A binder for this site on an actinomycete alpha-L-arabinofuranosidase B (ABFB) domain-containing protein faces a mixed chemical problem. The surface combines a strand with backbone groups available for hydrogen bonding, aromatic and aliphatic side chains, and charges of both signs, all of which shed water when covered. The binder considered here is a nanobody that meets this surface mainly through CDR3.

Target sequence: MSPLRDSQFRIVPGLANSSGYVSFESVNYPGYYLRHYAYDGQLAANDGTATFAADATFKQVAGLADSSWVSFQSYNYPTRYLRHYDYLLRIDPISTATEKADATFRITS

Starting nanobody: EVQLVESGGGLVKPGGSLRLSCAASGFTFSDYRMAWFRQAPGKEREFVSAISFSGGTAYARSVKGRFTISRDNAKNSLYLQMNSLRAEDTAVYYCAARLGILMGLSPRGYEYWGQGTLVTVSS

Computed backbone of the complex, before any changes:
């Protein structure tokens, strides 16, 4: 199983909680979502389970390195945030300045 | 093979203007988010500006209002118009590319990089 490259996604209401949370649905593969699996990002088909929904749901919060940007906290692992690591996506605890920058994004269409 | 090639760097006096270009090949340019980073001697590479495939832009606070990022998808080219240049803008400027919707502050979020073009702002 390979770590997920950040690919073309659209932001949709969170699969586990639509209020204040988001999920990332693949543009090229409708019904496939970014989820974490063993902390790595993975593109996978929604299997309709609560576990999948929780793994694919993130809270959008003020950016950890710049509050005018955004960060994405894991719904079910709330000590972890989406971050770039070697241009790939994963969820990790965030503490250092480098990690905060890796986890800080601007959403674009 | 992916290539990003910057050009347009040079020596310019404070208050002057310069326009950087980045020619891209080896990937579908219109699908990629593009960014400029810069690195002064002895410093870490820092975010300057980014532009999405649909034209949405972001700027570092230190350059907002002075620099303008643009792209021409028909020419596979990225541009940075730099106005009101200051000594602290002196750096090697790098073109960078990524596919996904998340334009990050960190250089670690970008897959492809150019070799850089030097901008020197000196009186």
């Amino acid at each position: 199983m390979s770590p997920l490259r950040d690919s073309q996604f659209r932001i949709v209401p969170g699969l586990a909680n639509s209020s204040g949370y988001v999920s990332f649905e693949s543009v090229n593969y409708p019904g496939y979502y970014l989820r974490h699996y063993a902390y790595d990002g993975q593109l996978a088909a929604n299997d309709g389970t609560a576990t999948f929904a929780a793994d694919a749901t993130f809270k959008q919060v003020a950016g950890l390195a710049d509050s005018s940007w955004v960060s994405f906290q894991s719904y079910n692992y709330p000590t972890r945030y989406l971050r770039h690591y070697d241009y790939l996506l994963r969820i990790d605890p965030i503490s250092t300045a480098t990690e905060k920058a890796d986890a800080t994004f601007r959403i674009t269409s | 093979e992916v290539q990003l090639v910057e050009s347009g760097g040079g020596l310019v006096k404070p208050g002057g203007s310069l326009r950087l270009s980045c020619a891209a090949s080896g990937f579908t340019f219109s699908d990629y988010r593009m960014a400029w980073f810069r690195q002064a001697p002895g410093k870490e590479r820092e975010f300057v500006s980014a532009i999405s495939f649909s034209g949405g832009t972001a700027y570092a606070r230190s350059v907002k209002g002075r620099f303008t990022i643009s792209r021409d998808n028909a020419k596979n080219s990225l541009y940075l118009q730099m106005n009101s240049l200051r000594a602290e803008d002196t750096a090697v400027y790098y073109c960078a590319a990524r596919l996904g919707i998340l334009m990050g502050l960190s250089p670690r979020g970008y897959e492809y990089w150019g070799q850089g073009t030097l901008v020197t702002v000196s009186s």

All structures and outcomes are computed rather than measured, each effect coming from a comparison of predicted interfaces. Each trial makes a mutation in the running best, initially the starting nanobody, and ranks the variant against it.

## Trial 1: M103E

In CDR3, M103 pairs its backbone with target R106 and rests against target T108. With M103E, the binder is predicted to bind much as before, so methionine stays. Glutamate keeps the pairing and adds a salt bridge to R106, but binder I101 loses its backbone pairing with T108, possibly cancelling the gain.

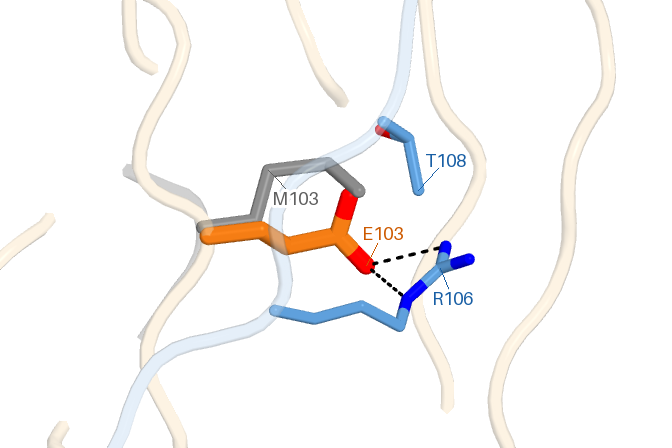
M103E beside target R106 and T108, with the old side chain gray, the new one orange and target residues blue. Each close-up shows one of several predicted models, with close polar atoms joined by dashes; the discussion ignores those that don't recur across predictions.

## Trial 2: G104W

The adjacent G104 only grazes target W69, T104 and F105. Given G104W, the model expects diminished binding. No reliable pose emerges, perhaps because an indole ring needs more room than this position offers.

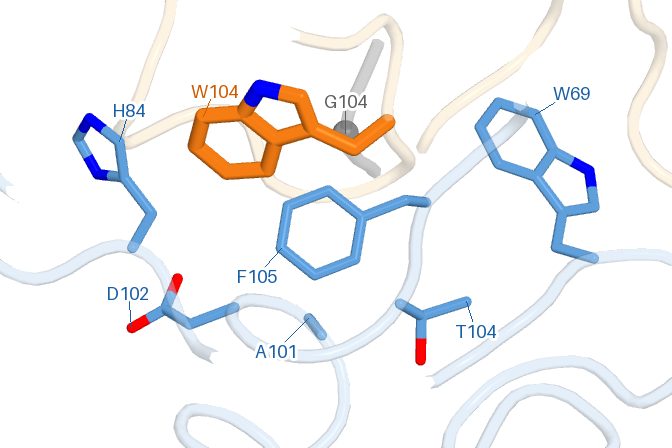
G104W with target W69, H84, A101, D102, T104 and F105.

## Trial 3: G104S

G104S puts a small hydroxyl-bearing side chain at the same lightly touching position. The mutation strengthens the predicted interaction and enters the running best. Serine lies against target H84 and hydrogen-bonds to it, while binder R98 gives up its own bond to that histidine. Binder L102 and M103 gain packing although other contacts lapse, suggesting that serine fills a small gap and reseats the loop.

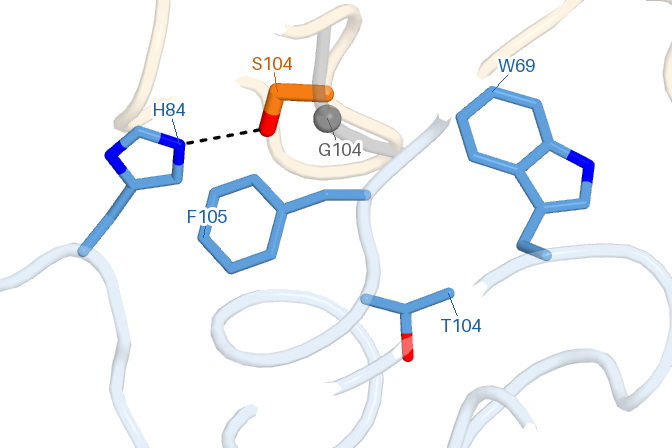
G104S with target W69, H84, T104 and F105.

## Trial 4: L105Y

CDR3 residue L105 contacts target W69 and T104, pairing its backbone with the latter. The L105Y variant gains predicted affinity and becomes the running best. Tyrosine preserves these contacts and also reaches target A65, D66 and A101, while binder R61 gains a hydrogen bond to target S67. The ring probably covers surface that leucine leaves open.

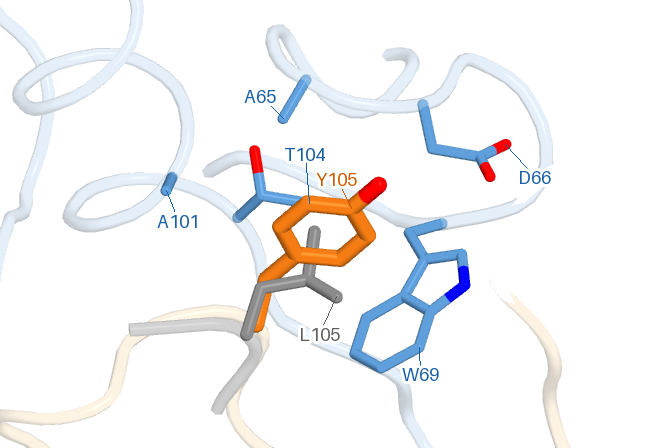
L105Y with target A65, D66, W69, A101 and T104.

## Trial 5: E111D

Late in CDR3, E111 leans on target R5 and forms a salt bridge with it. With E111D, the binder is expected to bind about as well, and glutamate is retained. Aspartate loses the packing but keeps the bridge, so charge seems to matter more than length.

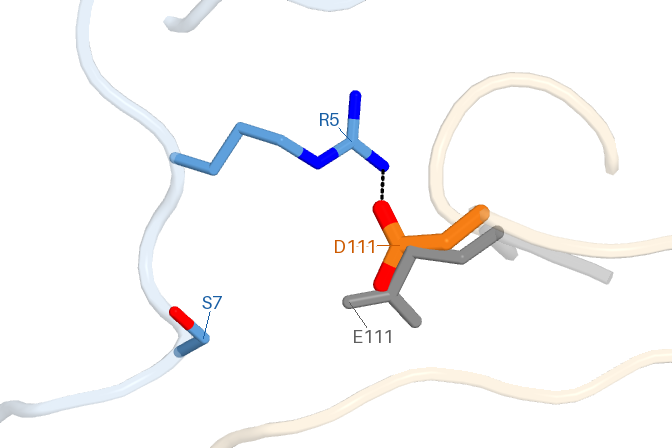
E111D with target R5 and S7.

## Trial 6: S104F

Binder S104 touches target H84 and hydrogen-bonds to it. Given S104F, the model expects greatly diminished binding. The variant cannot be placed with confidence; phenylalanine lacks the hydroxyl and probably crowds the site.

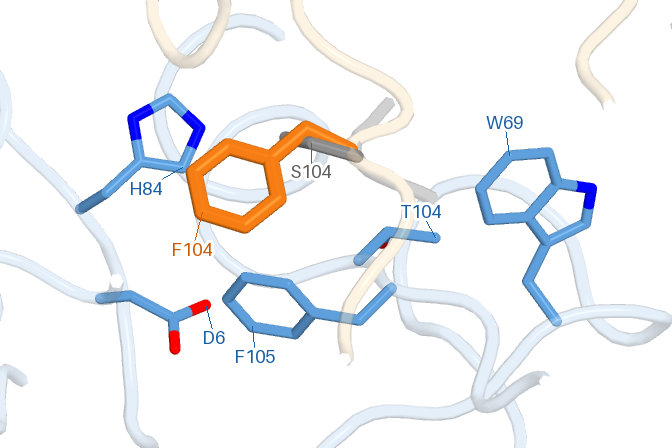
S104F with target D6, W69, H84, T104 and F105.

## Trial 7: Y105Q

Binder Y105 spans target A65, D66, W69, A101 and T104. Y105Q severely weakens the predicted interaction. There is no dependable structure to inspect, but a flexible polar amide is presumably a poor substitute for a broad ring.

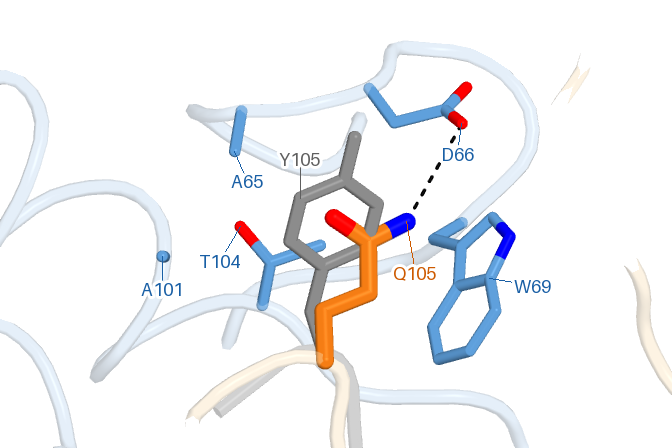
Y105Q with target A65, D66, W69, A101 and T104.

## Trial 8: R98Q

In the running best, CDR3 residue R98 only brushes target H84. The R98Q variant loses predicted affinity. Glutamine hydrogen-bonds to the backbone of target Y87, and binder R108 and E111 also gain contact there. However, contacts with target I11, S67 and T108 are lost, and binder R108 approaches the like-charged target R83, an exchange that appears unfavorable overall.

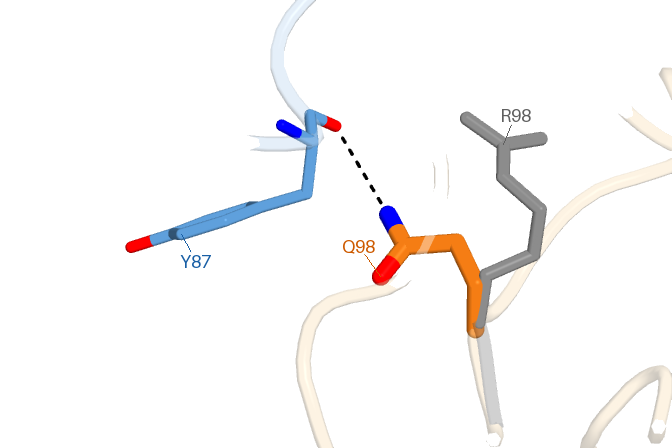
R98Q with target Y87, the old binder laid onto the new pose.

## Trial 9: M103W

Binder M103 now lies against target W69, R106 and T108. With M103W, the binder is predicted to bind far less avidly. The model settles on no trustworthy arrangement. Since glutamate is tolerated in an earlier background, the rigid bulk of tryptophan is the likely obstacle.

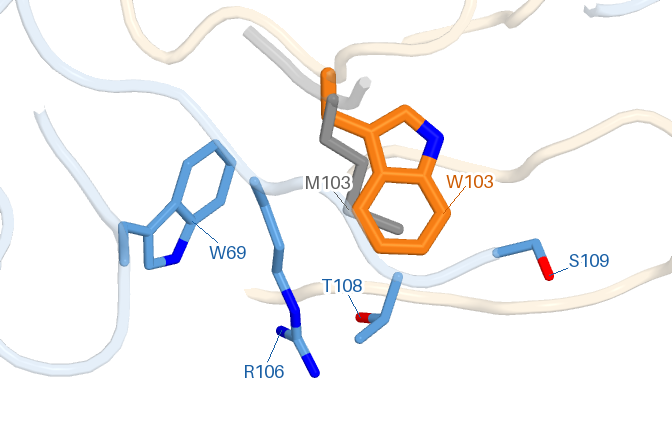
M103W with target W69, R106, T108 and S109.

## Trial 10: R33I

In CDR1, R33 hydrogen-bonds to target T108. Given R33I, the model expects improved binding, and the mutation is carried forward. Isoleucine hardly reaches T108, but the backbone of binder I101 regains hydrogen bonds to it, and binder R98 bonds to target H84 again. Removing the long arginine may let CDR3 settle against the strand.

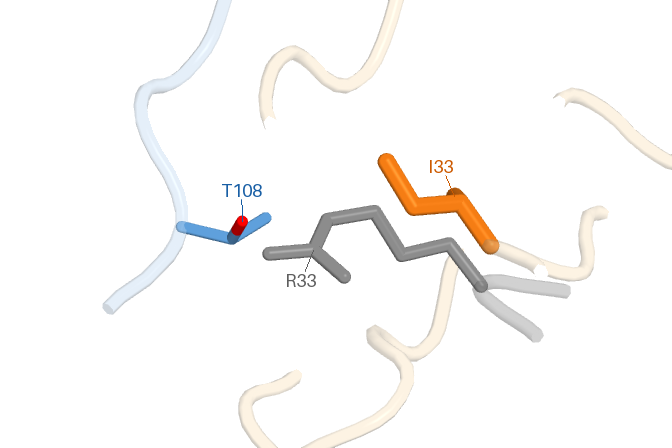
R33I with target T108.

## Trial 11: Y110S

CDR3 residue Y110 makes only glancing contact with target Y87. Y110S greatly weakens the modelled interaction. Serine has no consistent target contact, but so small a loss does not explain the result. The ring may instead support the conformation of CDR3.

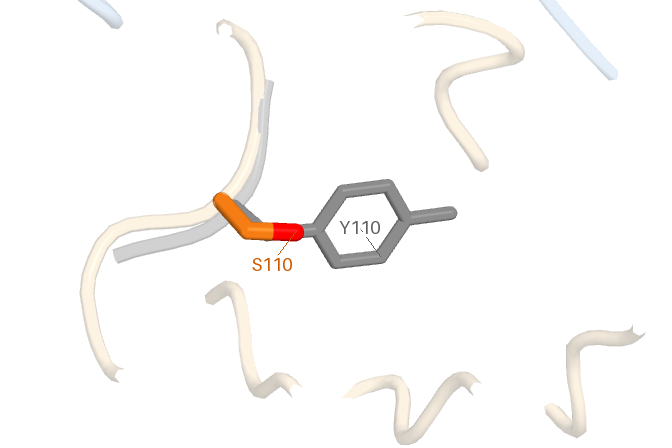
Y110S, with no target residue close enough to be drawn.

## Trial 12: S104Y

At this stage binder S104 lightly touches target W69, H84, T104 and F105. The S104Y variant suffers a large loss of predicted affinity. Its placement is uncertain, as with the other aromatics here, suggesting that a hydroxyl cannot compensate for excess size.

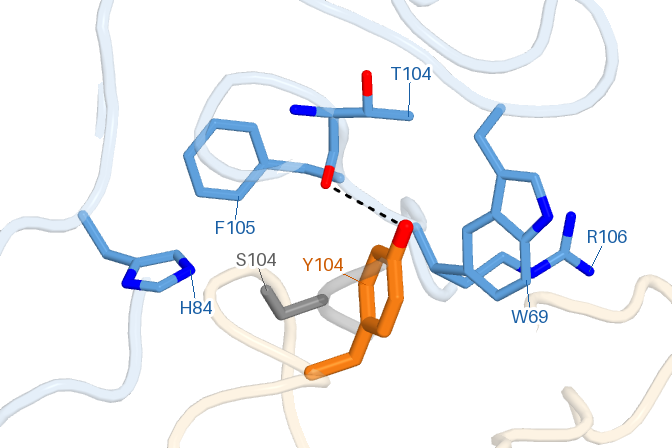
S104Y with target W69, H84, T104, F105 and R106.

## Trial 13: S104D

S104D replaces the same serine, near target H84, with an acidic residue. With this mutation, the binder is expected to bind much less avidly. Aspartate hydrogen-bonds to H84 and contacts target F105, but binder R108 loses packing with target D102, and binder E111 its salt bridge to target R5. Accommodating the carboxylate may disturb the loop.

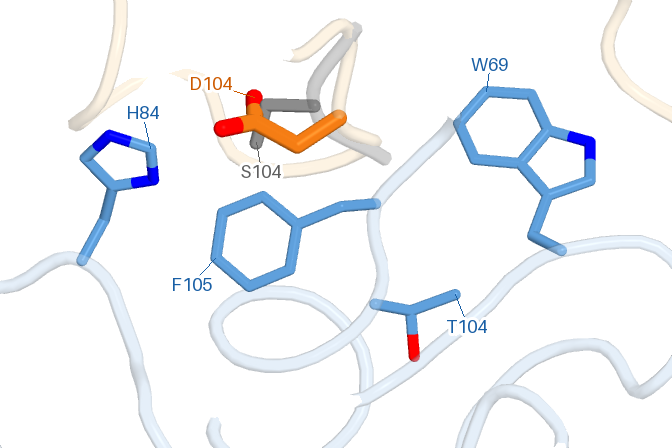
S104D with target W69, H84, T104 and F105.

## Trial 14: F53R

In CDR2, F53 just skims target T108. Given F53R, the model expects improved binding, making this the running best. Arginine only grazes target S109; elsewhere, binder R61 recovers its bond to target S67 and binder R98 loses its bond to target H84. These contacts do not clearly explain the gain, though arginine may better suit an exposed position near the end of the target chain.

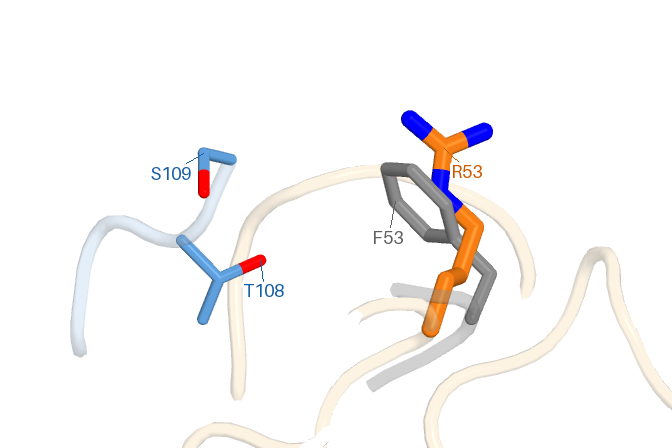
F53R with target T108 and S109.

## Trial 15: S104N

Binder S104 again sits against target H84, hydrogen-bonded to it. S104N sharply weakens the computed interaction. Asparagine bonds to H84 and contacts target F105, as aspartate does, while binder R61 loses its bond to target S67. Because the neutral amide also fares badly, size or shape is a likelier cause than charge alone.

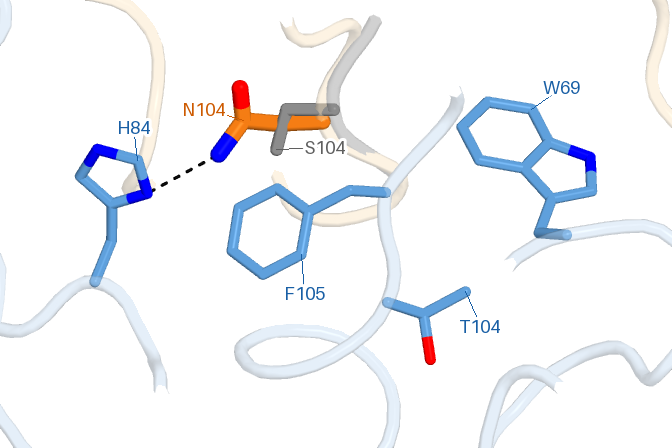
S104N with target W69, H84, T104 and F105.

## Trial 16: L102F

CDR3 residue L102 nestles against target F105 and I107. The L102F variant loses predicted affinity. Phenylalanine keeps both neighbors and adds target F24 and F72, so the contacts alone do not explain the loss. The ring may fit this hydrophobic patch only with strain.

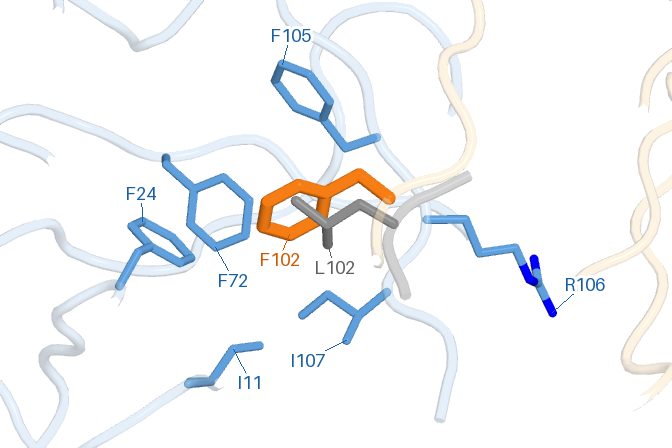
L102F with target I11, F24, F72, F105, R106 and I107.

## Trial 17: S106N

CDR3 residue S106 rests on A101 and D102 in a target helix, hydrogen-bonding to D102. With S106N, the binder is predicted to bind far less avidly. No convincing pose results; the longer amide probably cannot reproduce the close approach of the hydroxyl.

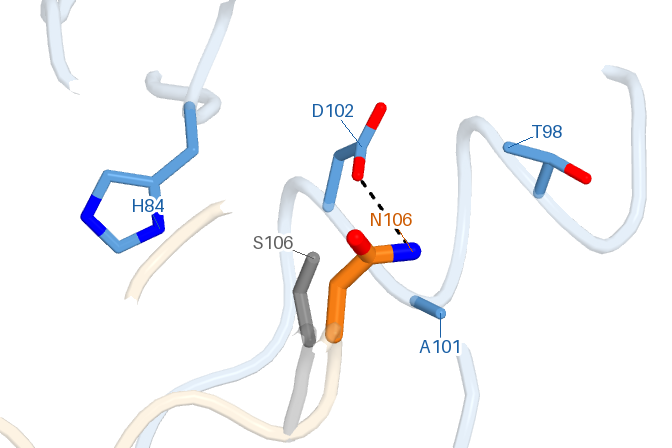
S106N with target H84, T98, A101 and D102.

## Trial 18: S106D

S106D exchanges the hydroxyl bonded to target D102 for a carboxylate. Given this mutation, the model expects greatly diminished binding. The bound geometry is unresolved, but aspartate would remove a hydrogen-bond donor and plausibly repel D102.

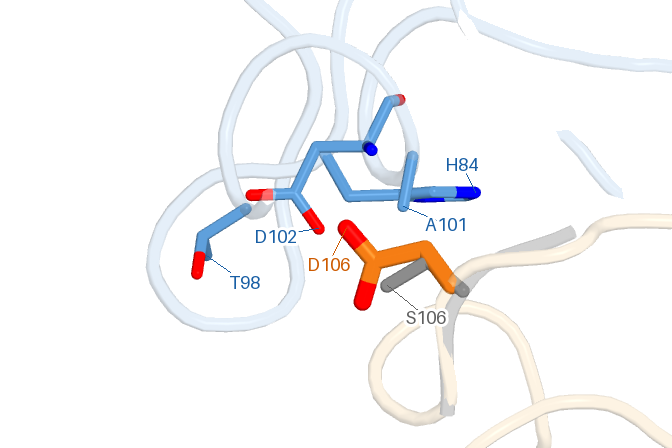
S106D with target H84, T98, A101 and D102, the variant laid onto the earlier design's pose.

## Trial 19: S106G

S106G removes the side chain that meets target A101 and D102. The mutation greatly weakens the predicted interaction. The pose shifts, glycine pairs its backbone with A101, and binder R61 and L102 lose contacts with target S67 and I107, respectively. Small size thus seems insufficient without the hydroxyl, although added flexibility may also contribute.

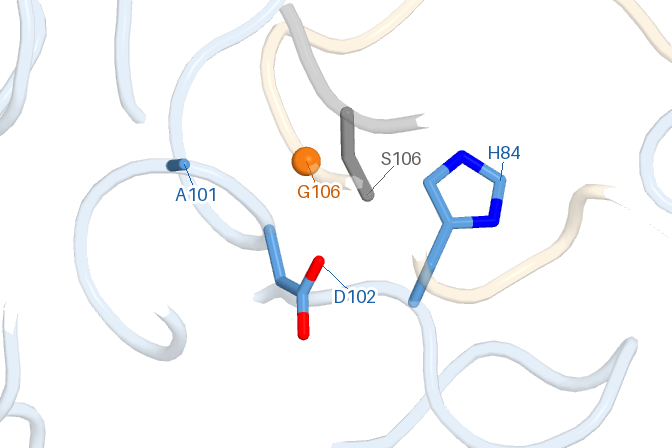
S106G with target H84, A101 and D102.

## The best design and what the target favors

The best design overall carries R33I+F53R+G104S+L105Y. It is predicted to bind far better than the starting nanobody, and its interface is modelled with confidence.

Final sequence: EVQLVESGGGLVKPGGSLRLSCAASGFTFSDYIMAWFRQAPGKEREFVSAISRSGGTAYARSVKGRFTISRDNAKNSLYLQMNSLRAEDTAVYYCAARLGILMSYSPRGYEYWGQGTLVTVSS

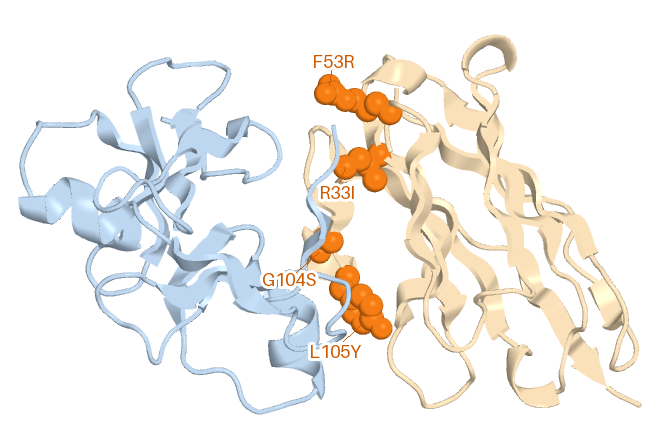
The whole final complex, target pale blue and binder pale orange, with side chains that differ from the start as orange spheres.

The predictions favor a CDR3 that runs along the target backbone, with binder I101, M103 and Y105 pairing with target T108, R106 and T104. Within this binder segment they prefer leucine to phenylalanine at 102, a flexible side chain at 103, and tyrosine at 105 to cover the surface around target W69. Serine is favored at both 104 and 106, where it bonds to target H84 and D102, respectively.

Around this core, binder F47 and A58 also meet target W69, while binder R61, R98, R108 and E111 form salt bridges with target D66, D6, D102 and R5. Either acidic residue serves at binder position 111, and the model prefers isoleucine at 33, arginine at 53 and 98, and tyrosine at 110. It disfavors every tested residue larger than serine at 104, every tested replacement at 106, tryptophan at 103, and removal of the rings at 105 and 110. Extra contacts appear to help only when the side chain making them also fits the space available.